Teaching an Antibody to Hold a Helical Surface on a YlbF Family Regulator

How does an antibody grip a surface built almost entirely of helices? The target here is a YlbF family regulator from Clostridiaceae, and the sequence shown may be one domain of it. Its site mixes greasy side chains, such as Phe44, Met69, Val73, Ala77 and Leu78, with charged ones: Lys55, Arg66 and Lys67 on the basic side, Glu70, Asp71 and Glu87 on the acidic side. A binder has to cover the nonpolar ground without stranding a charge, its own or the target's.

The binder is an antibody Fv, with its heavy chain written HC and its light chain LC, each numbered sequentially from its first residue. Each trial applies one or two mutations to the running best. Every structure and every outcome described here is a computer prediction, judged at the binding interface, and nothing was measured in a laboratory.

Target sequence: MIKVHEKAQELADAMKDNETVVAYREAVKKLEQDEQKKQMVKDFRDLQFAAYNDKMTKGDVSDETRKQMEDLVSVIALNTEVSAYLETEQNFTILFNDIMKVINEAIGVDIIG
Starting antibody: VH: EVQLQESGPGLVKPGGSLSLSCAASGFLLEQYSLSWVRQTPERGLEWVAYIFSLIGLEYAPSTVKGRFTVSRDNAKNTLYLQMNSLTSEDTAVYYCAASRFTDGNAFLYWGQGTLVTVSS VL: DIQMTQSPASLSASVGDRVTITCRASENINDYLAWYQQKPGKSPKLLVYNADKLEEGVPSRFSGSGSGTDFSLTISSLQPEDFATYYCQHTFMIRFTFGSGTKLEIK

Predicted complex (target, then binder):
């Protein structure tokens, strides 16, 4: 129990200074100061859910949802802090999933993914 | 180190179909938005397919919409282009390319290009 | 769609010359403009992104400028390896469009 905890802390320390994690943390700090920019991220997330739901219920993403997303991407492109947040968050998620994959393979159980 | 490599050249008759692949090495495709771009003497460089990385939605211009389908397989680190109902106007060199927001959505990595010829 | 008007279509110059190529967008694209170099038989290579940001490994004799609708690429002292075709591209929205190219030839 203590040994596993010590290794988890060593992993956390390595992640803390990783360039992907640093970029994401800085983007979060810039974003959390601005309620309008946080709303843009939420609107983007809502539209992502709409696209997923279209695909699950209609077999494909509707033309209306595709157009709305195209329009929102244009607005996001004008806001470097929002676009940096979305991109760095995606890169962080990829890193985190890769780490979890390593753990899952090593312990021989596919519970997490 | 960093490389995008398209599948080899193709010769197809009008009305036919062809599938292109683009394998990435040295980086993860899922971290990038992905494009297919073609080049012809008449049109120069023309975007023909795009996958927006953040949601995996595909887009295409009206010239190829409904005929070209782009997809990716993150596990294989490979991008695909399915081309249907081909005409002689689809004859071109096809490139795959990768972009991201931190590079201003510019196409940072390009494949070497593969020639698709549509001829009787 | 945003149209990209590139000029000149071709340009002859000597080694050592200063060369400027222009690109105009039909709508305001802020600074979302990229420049590419393409040599015969090769794929395009990114030179400049966000109008004025030089890509890593690109020689400092290349520079981009402009914002809004009017952009330029300058080569301050032309070298033999710079003879190529140059393309601009807006990166402002998904429906990407390219300029028609500027072919730079040896005089």
């Amino acid at each position: 129990m203590i040994k596993v905890h010590e290794k988890a802390q060593e992993l956390a320390d390595a992640m803390k200074d990783n360039e992907t994690v640093v970029a994401y943390r800085e983007a979060v700090k810039k974003l959390e100061q601005d309620e309008q920019k946080k709303q843009m991220v939420k609107d983007f997330r809502d539209l992502q859910f709409a696209a997923y739901n279209d695909k699950m219920t209609k077999g494909d993403v509707s033309d209306e949802t595709r157009k709305q997303m195209e329009d929102l991407v244009s607005v996001i492109a004008l806001n470097t802090e929002v676009s940096a947040y979305l991109e760095t968050e995606q890169n962080f998620t990829i890193l985190f999933n890769d780490i979890m994959k390593v753990i899952n393979e090593a312990i021989g159980v596919d519970i997490i993914g | 180190e960093v490389q995008l490599q398209e599948s080899g050249p193709g010769l197809v008759k009008p009305g036919g179909s062809l599938s292109l692949s683009c394998a990435a090495s040295g980086f993860l495709l899922e971290q990038y938005s992905l494009s297919w771009v073609r080049q012809t003497p008449e049109r120069g460089l023309e975007w023909v397919a795009y996958i927006f990385s953040l949601i995996g939605l595909e887009y295409a211009p009206s010239t190829v919409k409904g005929r070209f389908t782009v997809s990716r397989d993150n596990a294989k680190n490979t991008l695909y282009l399915q081309m249907n109902s081909l005409t002689s106007e689809d004859t071109a060199v096809y490139y795959c390319a990768a972009s991201r927001f931190t590079d201003g959505n510019a196409f940072l990595y390009w494949g070497q290009g593969t020639l698709v010829t549509v001829s009787s | 769609d945003i149209q990209m008007t590139q000029s000149p279509a071709s340009l002859s110059a000597s080694v050592g010359d200063r060369v400027t190529i222009t690109c105009r967008a039909s709508e305001n694209i802020n600074d979302y403009l990229a420049w590419y170099q393409q040599k015969p038989g090769k794929s395009p290579k990114l030179l400049v992104y966000n109008a004025d940001k030089l890509e890593e490994g690109v020689p400092s004799r290349f520079s981009g400028s402009g914002s809004g609708t009017d952009f330029s690429l300058t080569i301050s002292s032309l070298q033999p390896e710079d003879f190529a075709t140059y393309y601009c591209q807006h990166t402002f929205m998904i429906r990407f469009t390219f300029g028609s190219g500027t072919k730079l030839e040896i005089k």

Trial 1. The first mutation puts glutamine in place of HC Leu57, in CDR-H2. The starting antibody has no reliably predicted placement on the target, so the old leucine's contacts cannot be named. The variant is predicted to bind worse, and the starting design remains the running best. It has no dependable pose either. Perhaps a polar side chain suits this position less well than a greasy one.

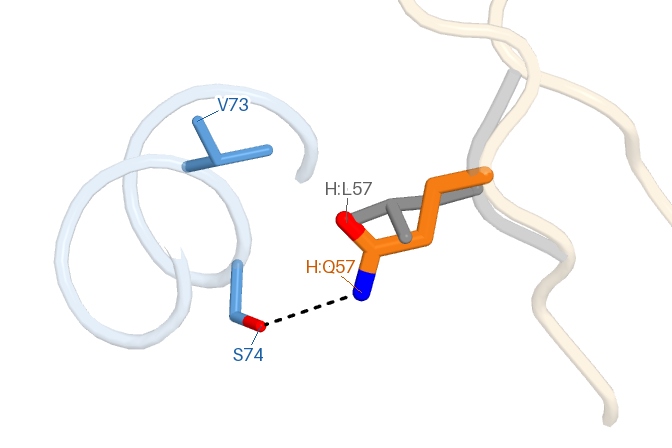
Glutamine in place of HC Leu57 (orange, old side chain gray), with target Val73 and Ser74 in blue and the old binder laid onto the new pose. Here and below, any dashes link polar atoms that lie close in one sampled model; the discussion ignores those that don't recur across predictions.

Trial 2. Two mutations come together: aspartate in place of HC Glu30 in CDR-H1, and histidine in place of HC Phe101 in CDR-H3. What the old residues touch is still unknown. The pair underperforms in silico, so the start is kept. The first change shortens an acidic side chain and the second makes an aromatic one more polar, but with no trustworthy pose, neither can be singled out.

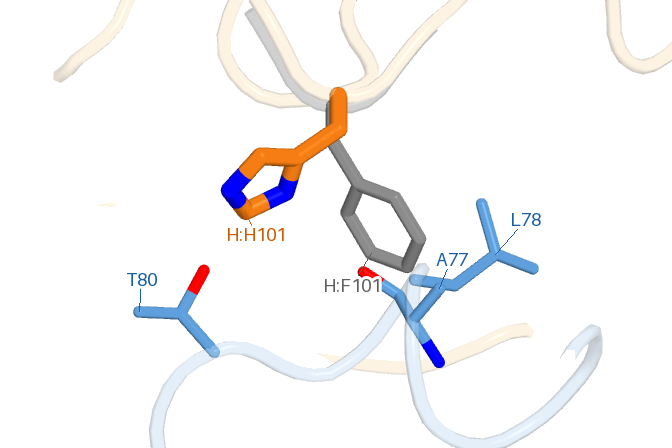
Histidine in place of HC Phe101, with target Ala77, Leu78 and Thr80 and the old binder laid onto the new pose.

Trial 3. Aspartate again replaces HC Glu30, now alongside lysine in place of LC Arg95 in CDR-L3. The old contacts remain unresolved. This combination is predicted to weaken binding, and the running best does not change. Both mutations preserve charge, so the cause may lie in size or shape, but no contacts are available to test that idea.

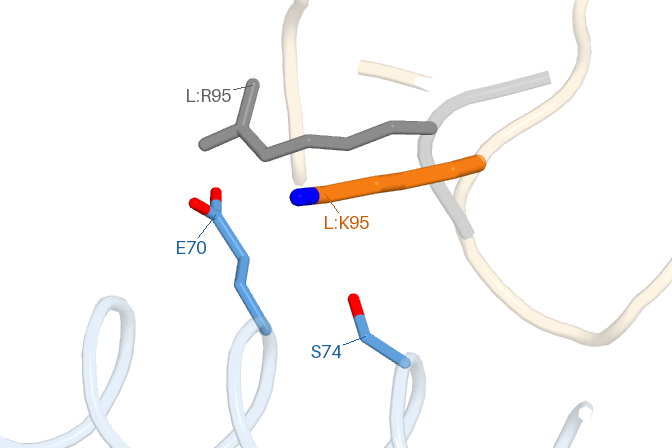
Lysine in place of LC Arg95, with target Glu70 and Ser74 and the old binder laid onto the new pose.

Trial 4. Leucine takes the place of HC Glu30, and tyrosine the place of HC Leu54 in CDR-H2. Again, no prior contacts can be given. The double mutant is predicted to bind worse than the start, which stays in place. One change removes a charge and the other adds a bulky aromatic ring; the prediction does not say which matters.

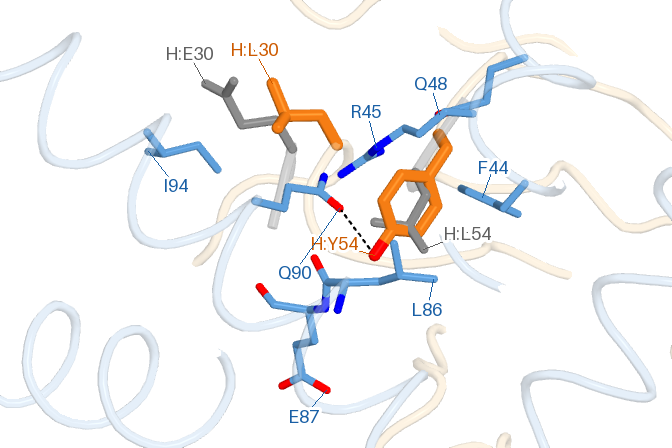
Leucine in place of HC Glu30 and tyrosine in place of HC Leu54, with target Phe44, Arg45, Gln48, Leu86, Glu87, Gln90 and Ile94.

Trial 5. Arginine replaces LC Met93 in CDR-L3, a flexible nonpolar side chain whose contacts are unknown. The mutation is predicted to strengthen binding, and it becomes the new running best. The antibody now has a confident placement, in which Arg93 lightly touches target Ser74. A positive charge may suit the acidic residues nearby, though that one slight contact does not explain the gain.

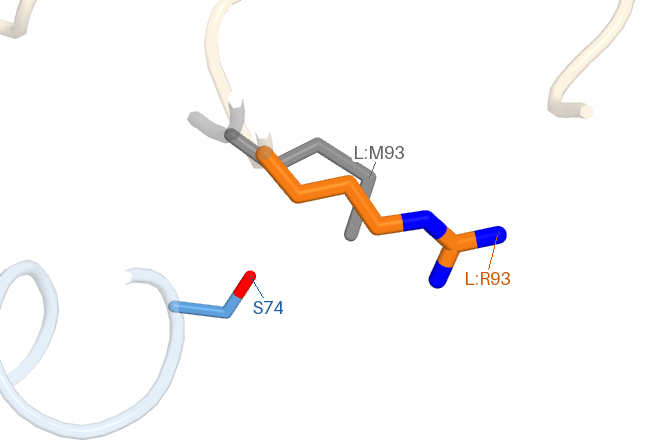
Arginine in place of LC Met93, with target Ser74.

Trial 6. Aspartate replaces HC Gly56 in CDR-H2, where the glycine makes no steady contact with the target. Predicted binding is essentially unchanged, so the mutation is not carried forward. Asp56 comes just within reach of target Lys55. Nearby, HC Leu57 gains packing on Arg66 and Met69, while HC Ile55 loses its packing on Phe44 and Met69. These shifts may roughly cancel.

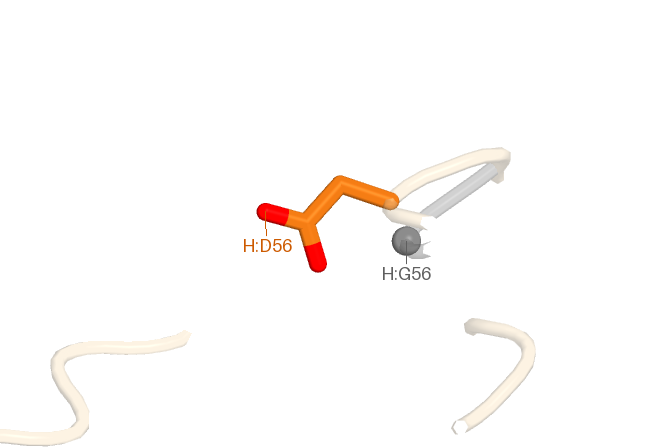
Aspartate in place of HC Gly56, with no target residue close enough to be drawn.

Trial 7. Methionine replaces HC Leu54, which packs against target Phe44, Leu86 and Gln90 and makes a backbone hydrogen bond to Gln48. In silico the variant ranks level with the running best, which stays as it was. Met54 keeps the packing and adds Glu87, but the bond to Gln48 disappears, while HC Glu30 gains a backbone hydrogen bond to Gln90. Two similar nonpolar side chains plausibly do a similar job.

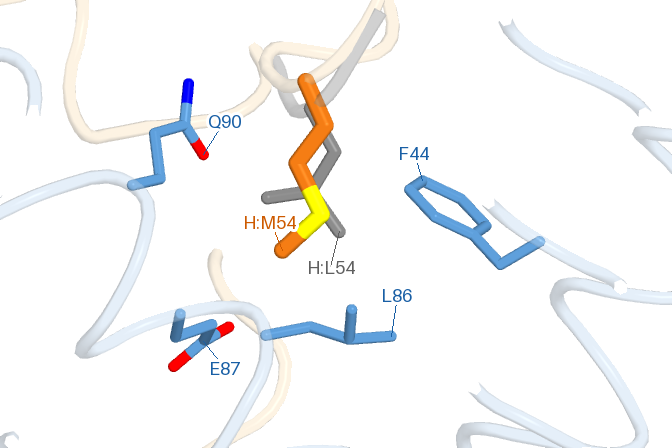
Methionine in place of HC Leu54, with target Phe44, Leu86, Glu87 and Gln90.

Trial 8. Asparagine replaces HC Phe52 in CDR-H2, whose ring packs against target Phe44, Met69 and Val73. The mutation is predicted to diminish binding severely and is dropped. The confident pose is lost with it. A small polar side chain probably cannot replace a large aromatic one among these nonpolar neighbors.

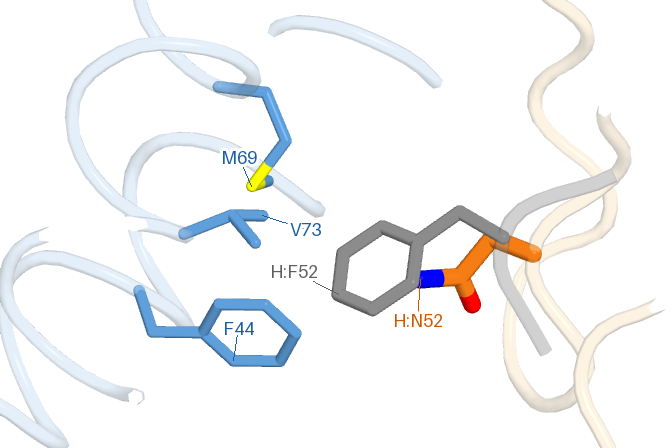
Asparagine in place of HC Phe52, laid onto the earlier design's pose, with target Phe44, Met69 and Val73.

Trial 9. Tyrosine replaces HC Leu54, and glycine replaces HC Phe101. Leu54 has the contacts described in trial 7; Phe101 packs against target Val73, Ile76, Ala77 and Ser83 and makes a backbone hydrogen bond to Glu87. Together the mutations are predicted to bind far worse, and the running best holds. No dependable pose survives. Glycine gives up all of phenylalanine's side-chain packing, but the tyrosine's share of the damage is unknown.

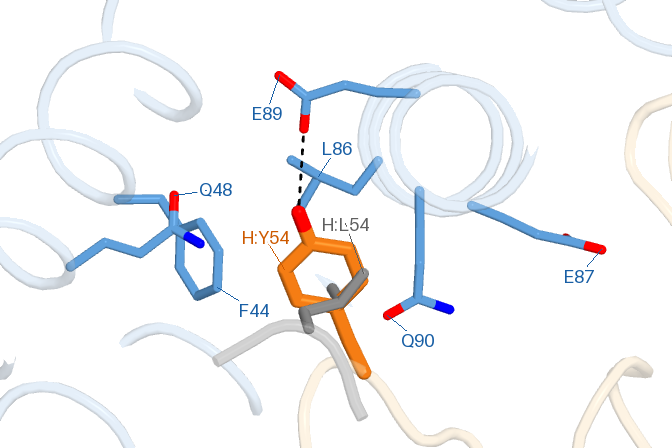
Tyrosine in place of HC Leu54, with target Phe44, Gln48, Leu86, Glu87, Glu89 and Gln90.

Trial 10. Tyrosine replaces HC Ile55 in CDR-H2, and asparagine replaces LC Ile94 in CDR-L3. Ile55 packs against target Phe44, Gln48 and Met69, and Ile94 against Glu70 and Val73. The pair underperforms the running best in silico and is set aside. The binding pose is no longer reliable. Extra bulk at one site and added polarity at the other are both plausible causes.

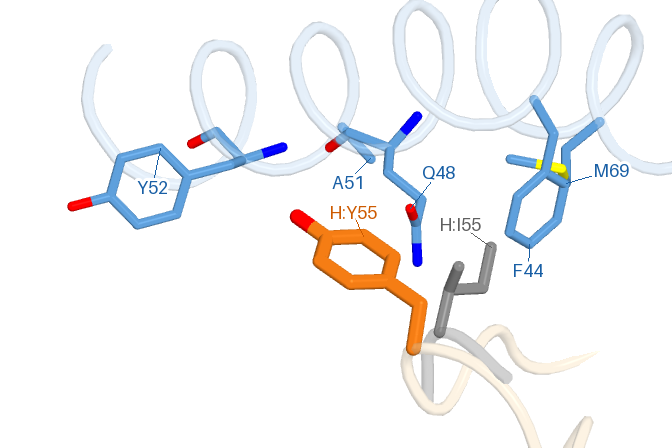
Tyrosine in place of HC Ile55, laid onto the earlier design's pose, with target Phe44, Gln48, Ala51, Tyr52 and Met69.

Trial 11. Lysine replaces LC Ile94, the residue resting on target Glu70 and Val73, and this time nothing else changes. It is predicted to weaken binding greatly, so isoleucine stays. The pose again becomes unreliable. Lysine's charge is opposite to that of Glu70, but this evidently does not make up for the lost nonpolar side chain beside Val73.

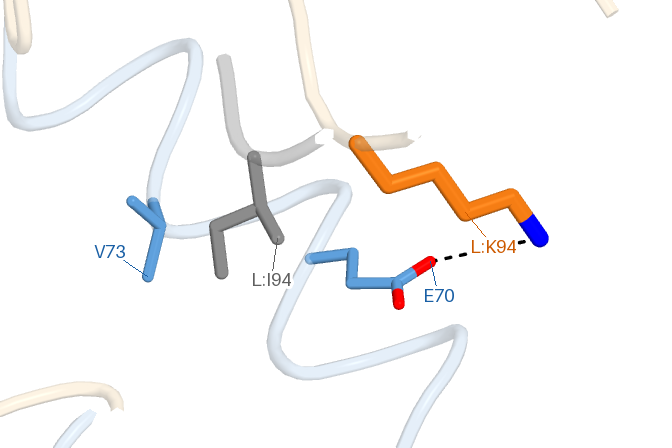
Lysine in place of LC Ile94, with target Glu70 and Val73.

Trial 12. Leucine replaces both HC Phe101 and LC Tyr32, the latter in CDR-L1. Phe101 has the contacts given in trial 9; Tyr32 packs against target Ala77 and Leu78, and its side chain hydrogen-bonds to the backbone of Ala77. The double mutant is predicted to bind better and becomes the running best. Leu101 keeps Ile76, Ser83 and the backbone bond to Glu87, Leu32 keeps its packing, and HC Thr102 now packs on Glu87. More contacts are lost than gained, so they do not explain the improvement.

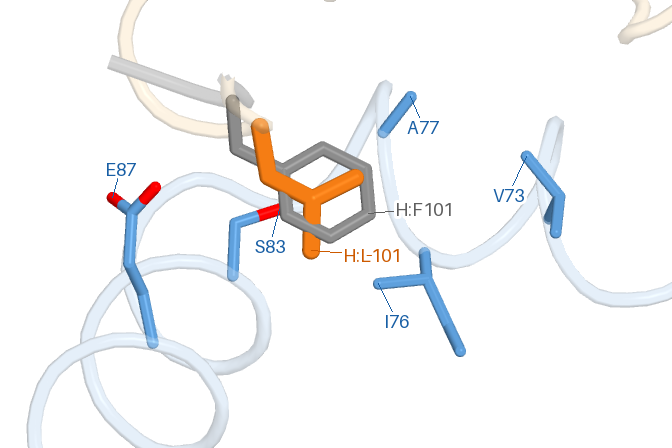
Leucine in place of HC Phe101, with target Val73, Ile76, Ala77, Ser83 and Glu87.

Trial 13. Aspartate in place of HC Gly56 returns, now on the new background; the glycine still has no steady contact. This time the mutation outperforms the running best in silico and is carried forward. Asp56 again sits at the edge of Lys55's reach, where opposite charges may help. HC Leu101 gains Ala77, LC Arg95 gains Glu70, and HC Thr102 exchanges Glu87 for Ser83. The same mutation made no difference in trial 6, so its value seems to depend on its surroundings.

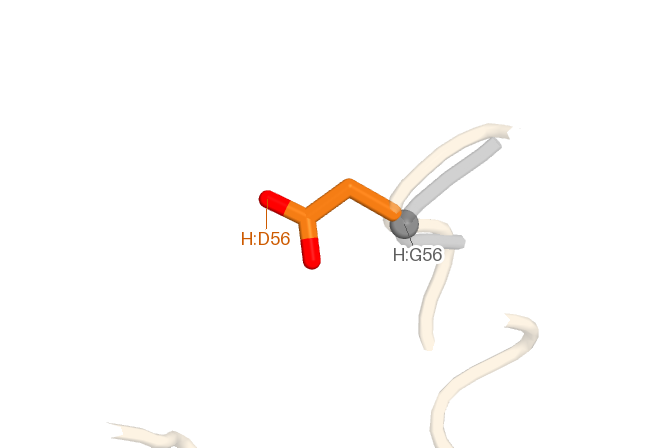
Aspartate in place of HC Gly56 on the later background, with no target residue close enough to be drawn.

Trial 14. Aspartate replaces HC Glu58 in CDR-H2, and phenylalanine replaces LC Ile94. Glu58 makes a backbone hydrogen bond to target Arg66; Ile94 packs on Glu70 and Val73. The pair is predicted to boost binding and is the new running best. Asp58 keeps its backbone bond, Phe94 adds Met69 to its packing, and HC Asp56 now forms a salt bridge with Lys55. HC Phe52, Leu54 and Tyr59 each lose a contact. The larger aromatic side chain may help by covering more nonpolar surface, but the two mutations were not separated.

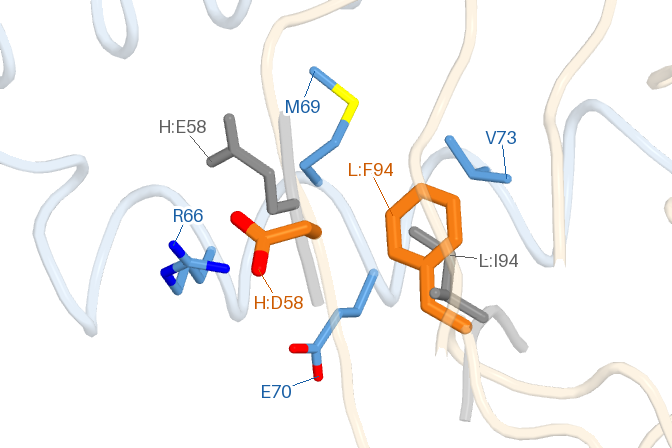
Aspartate in place of HC Glu58 and phenylalanine in place of LC Ile94, with target Arg66, Met69, Glu70 and Val73.

Trial 15. Glycine replaces HC Ser53 in CDR-H2, and aspartate replaces LC Leu32. Ser53 makes a backbone hydrogen bond to target Gln90, while Leu32 packs on Ser74, Ala77 and Leu78. The pair is predicted to bind worse and is not kept. Gly53 and Asp32 retain just slight contacts, with Gln90 and Ala77, and HC Tyr59 loses its hydrogen bond to Glu70. A charged side chain is probably a poor match for Ala77 and Leu78, though the glycine may contribute too.

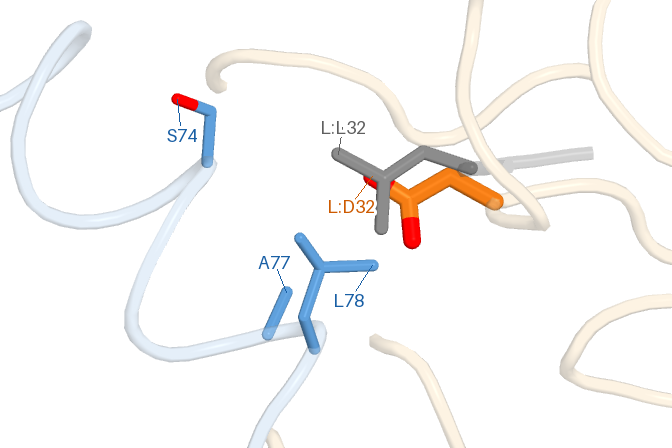
Aspartate in place of LC Leu32, with target Ser74, Ala77 and Leu78.

Trial 16. Aspartate replaces LC Phe92 in CDR-L3, which packs against target Ser74. On its own, this mutation is predicted to diminish binding, and phenylalanine stays. Asp92 does form a hydrogen bond to Ser74, but LC Asn50 no longer packs on Leu78, and HC Tyr59 trades its bond to Glu70 for one to the backbone of Arg66. The new polar contact probably does not repay the loss of aromatic bulk.

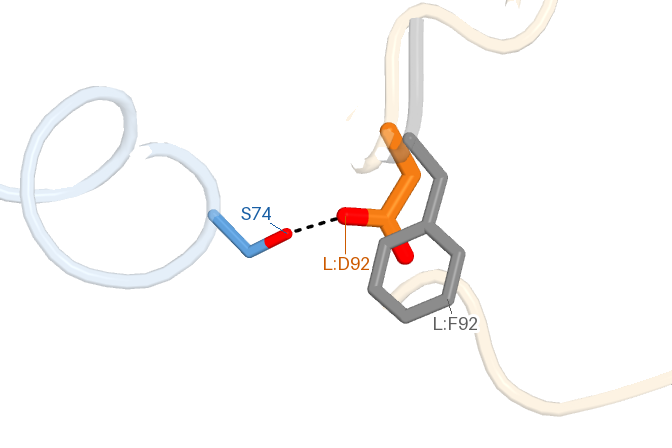
Aspartate in place of LC Phe92, with target Ser74.

Trial 17. Aspartate replaces HC Gly104 in CDR-H3, and asparagine replaces LC Arg93. Gly104 lies at the fringe of target Ala77. Arg93 now packs on Glu70, forms a salt bridge with Asp71 and makes a backbone hydrogen bond to Ser74, despite having like-charged Lys67 close by. The double mutant is predicted to bind far worse, leaving the running best in place. Asp104 touches Ala77 as slightly as the glycine did, while Asn93 retains just a faint contact with Glu70. Neutral asparagine cannot form the salt bridge, which is the likelier cause, though not an isolated one.

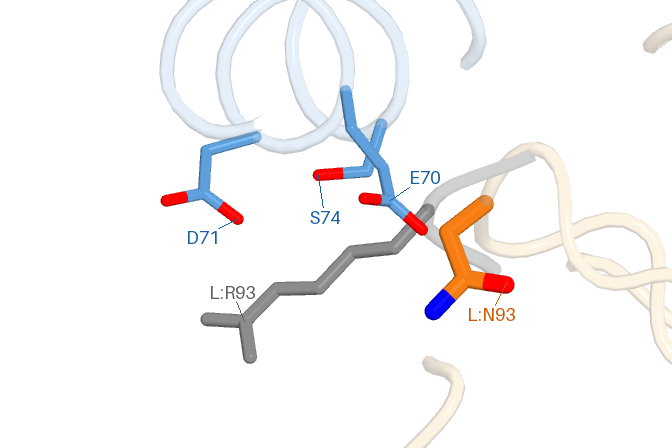
Asparagine in place of LC Arg93, with target Glu70, Asp71 and Ser74.

Trial 18. Glycine replaces HC Leu54, and asparagine replaces HC Leu57. Leu54 packs on target Phe44 and Gln90 and makes a backbone hydrogen bond to Gln48; Leu57 packs on Val61, Arg66 and Met69. Together they are predicted to weaken binding greatly, and neither is kept. Gly54 retains the backbone bond, and Asn57 retains Val61 and gains a hydrogen bond to Arg66, but HC Asp56 loses its salt bridge with Lys55. The shared loss of nonpolar side chains is the probable reason.

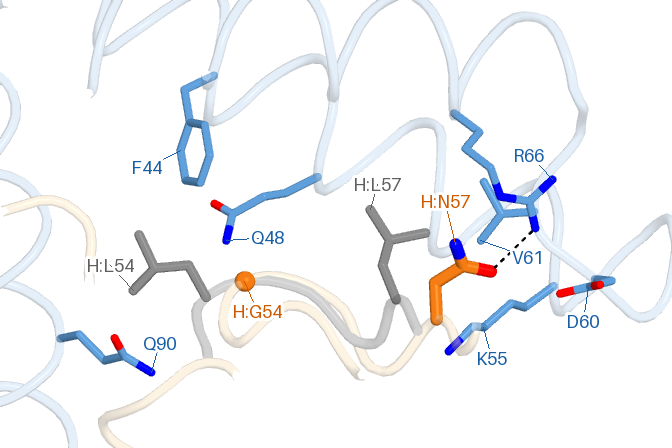
Glycine in place of HC Leu54 and asparagine in place of HC Leu57, with target Phe44, Gln48, Lys55, Asp60, Val61, Arg66 and Gln90.

The overall best is therefore the design from trial 14. It carries HC Asp56, Asp58 and Leu101 with LC Leu32, Arg93 and Phe94, and is predicted to bind far better than the starting antibody, with a confident interface.

Final antibody: VH: EVQLQESGPGLVKPGGSLSLSCAASGFLLEQYSLSWVRQTPERGLEWVAYIFSLIDLDYAPSTVKGRFTVSRDNAKNTLYLQMNSLTSEDTAVYYCAASRLTDGNAFLYWGQGTLVTVSS VL: DIQMTQSPASLSASVGDRVTITCRASENINDLLAWYQQKPGKSPKLLVYNADKLEEGVPSRFSGSGSGTDFSLTISSLQPEDFATYYCQHTFRFRFTFGSGTKLEIK

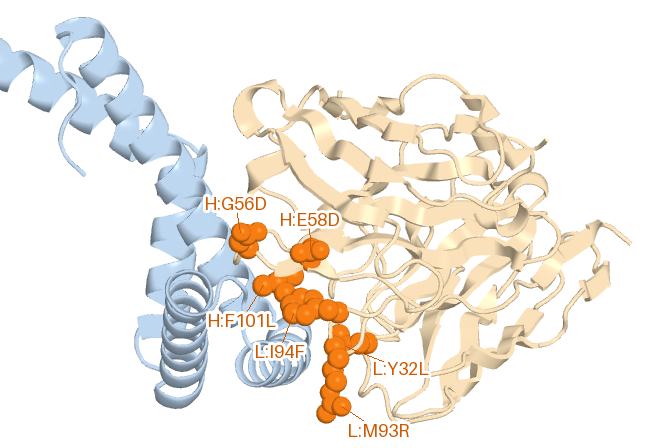
The whole final complex, target in pale blue and binder in pale orange, with the side chains that differ from the start as orange spheres.

What does this target want from a binder? The predictions favor a nonpolar CDR-H2 with an acidic residue in its midst. HC Phe52, Leu54, Ile55 and Leu57 cover Phe44, Met69 and Val61. Phe52 should stay large and aromatic, since asparagine alone is predicted to be very costly. Position 54 accepts leucine or methionine equally well, while tyrosine and glycine appear only in weaker pairs. At 57, a polar side chain is best avoided: glutamine fares worse alone, and asparagine does so in a pair. Aspartate at 56 can pair with Lys55, though its benefit depends on the background.

In CDR-H3, leucine at 101 suits the ground around Ala77 and Ser83, although its gain came together with leucine at LC 32. That light-chain position also seems to want a nonpolar side chain, as aspartate there belongs to a weaker pair.

CDR-L3 needs both chemistries. Position 93 favors arginine, facing Glu70 and Asp71. Position 94 favors a nonpolar side chain against Met69 and Val73, with phenylalanine in the best design and lysine clearly disfavored. Phenylalanine at 92 is predicted to be better than aspartate. The broader lesson is to match charge with opposite charge at the rim, keep the nonpolar positions greasy, and not expect one new hydrogen bond to pay for lost packing.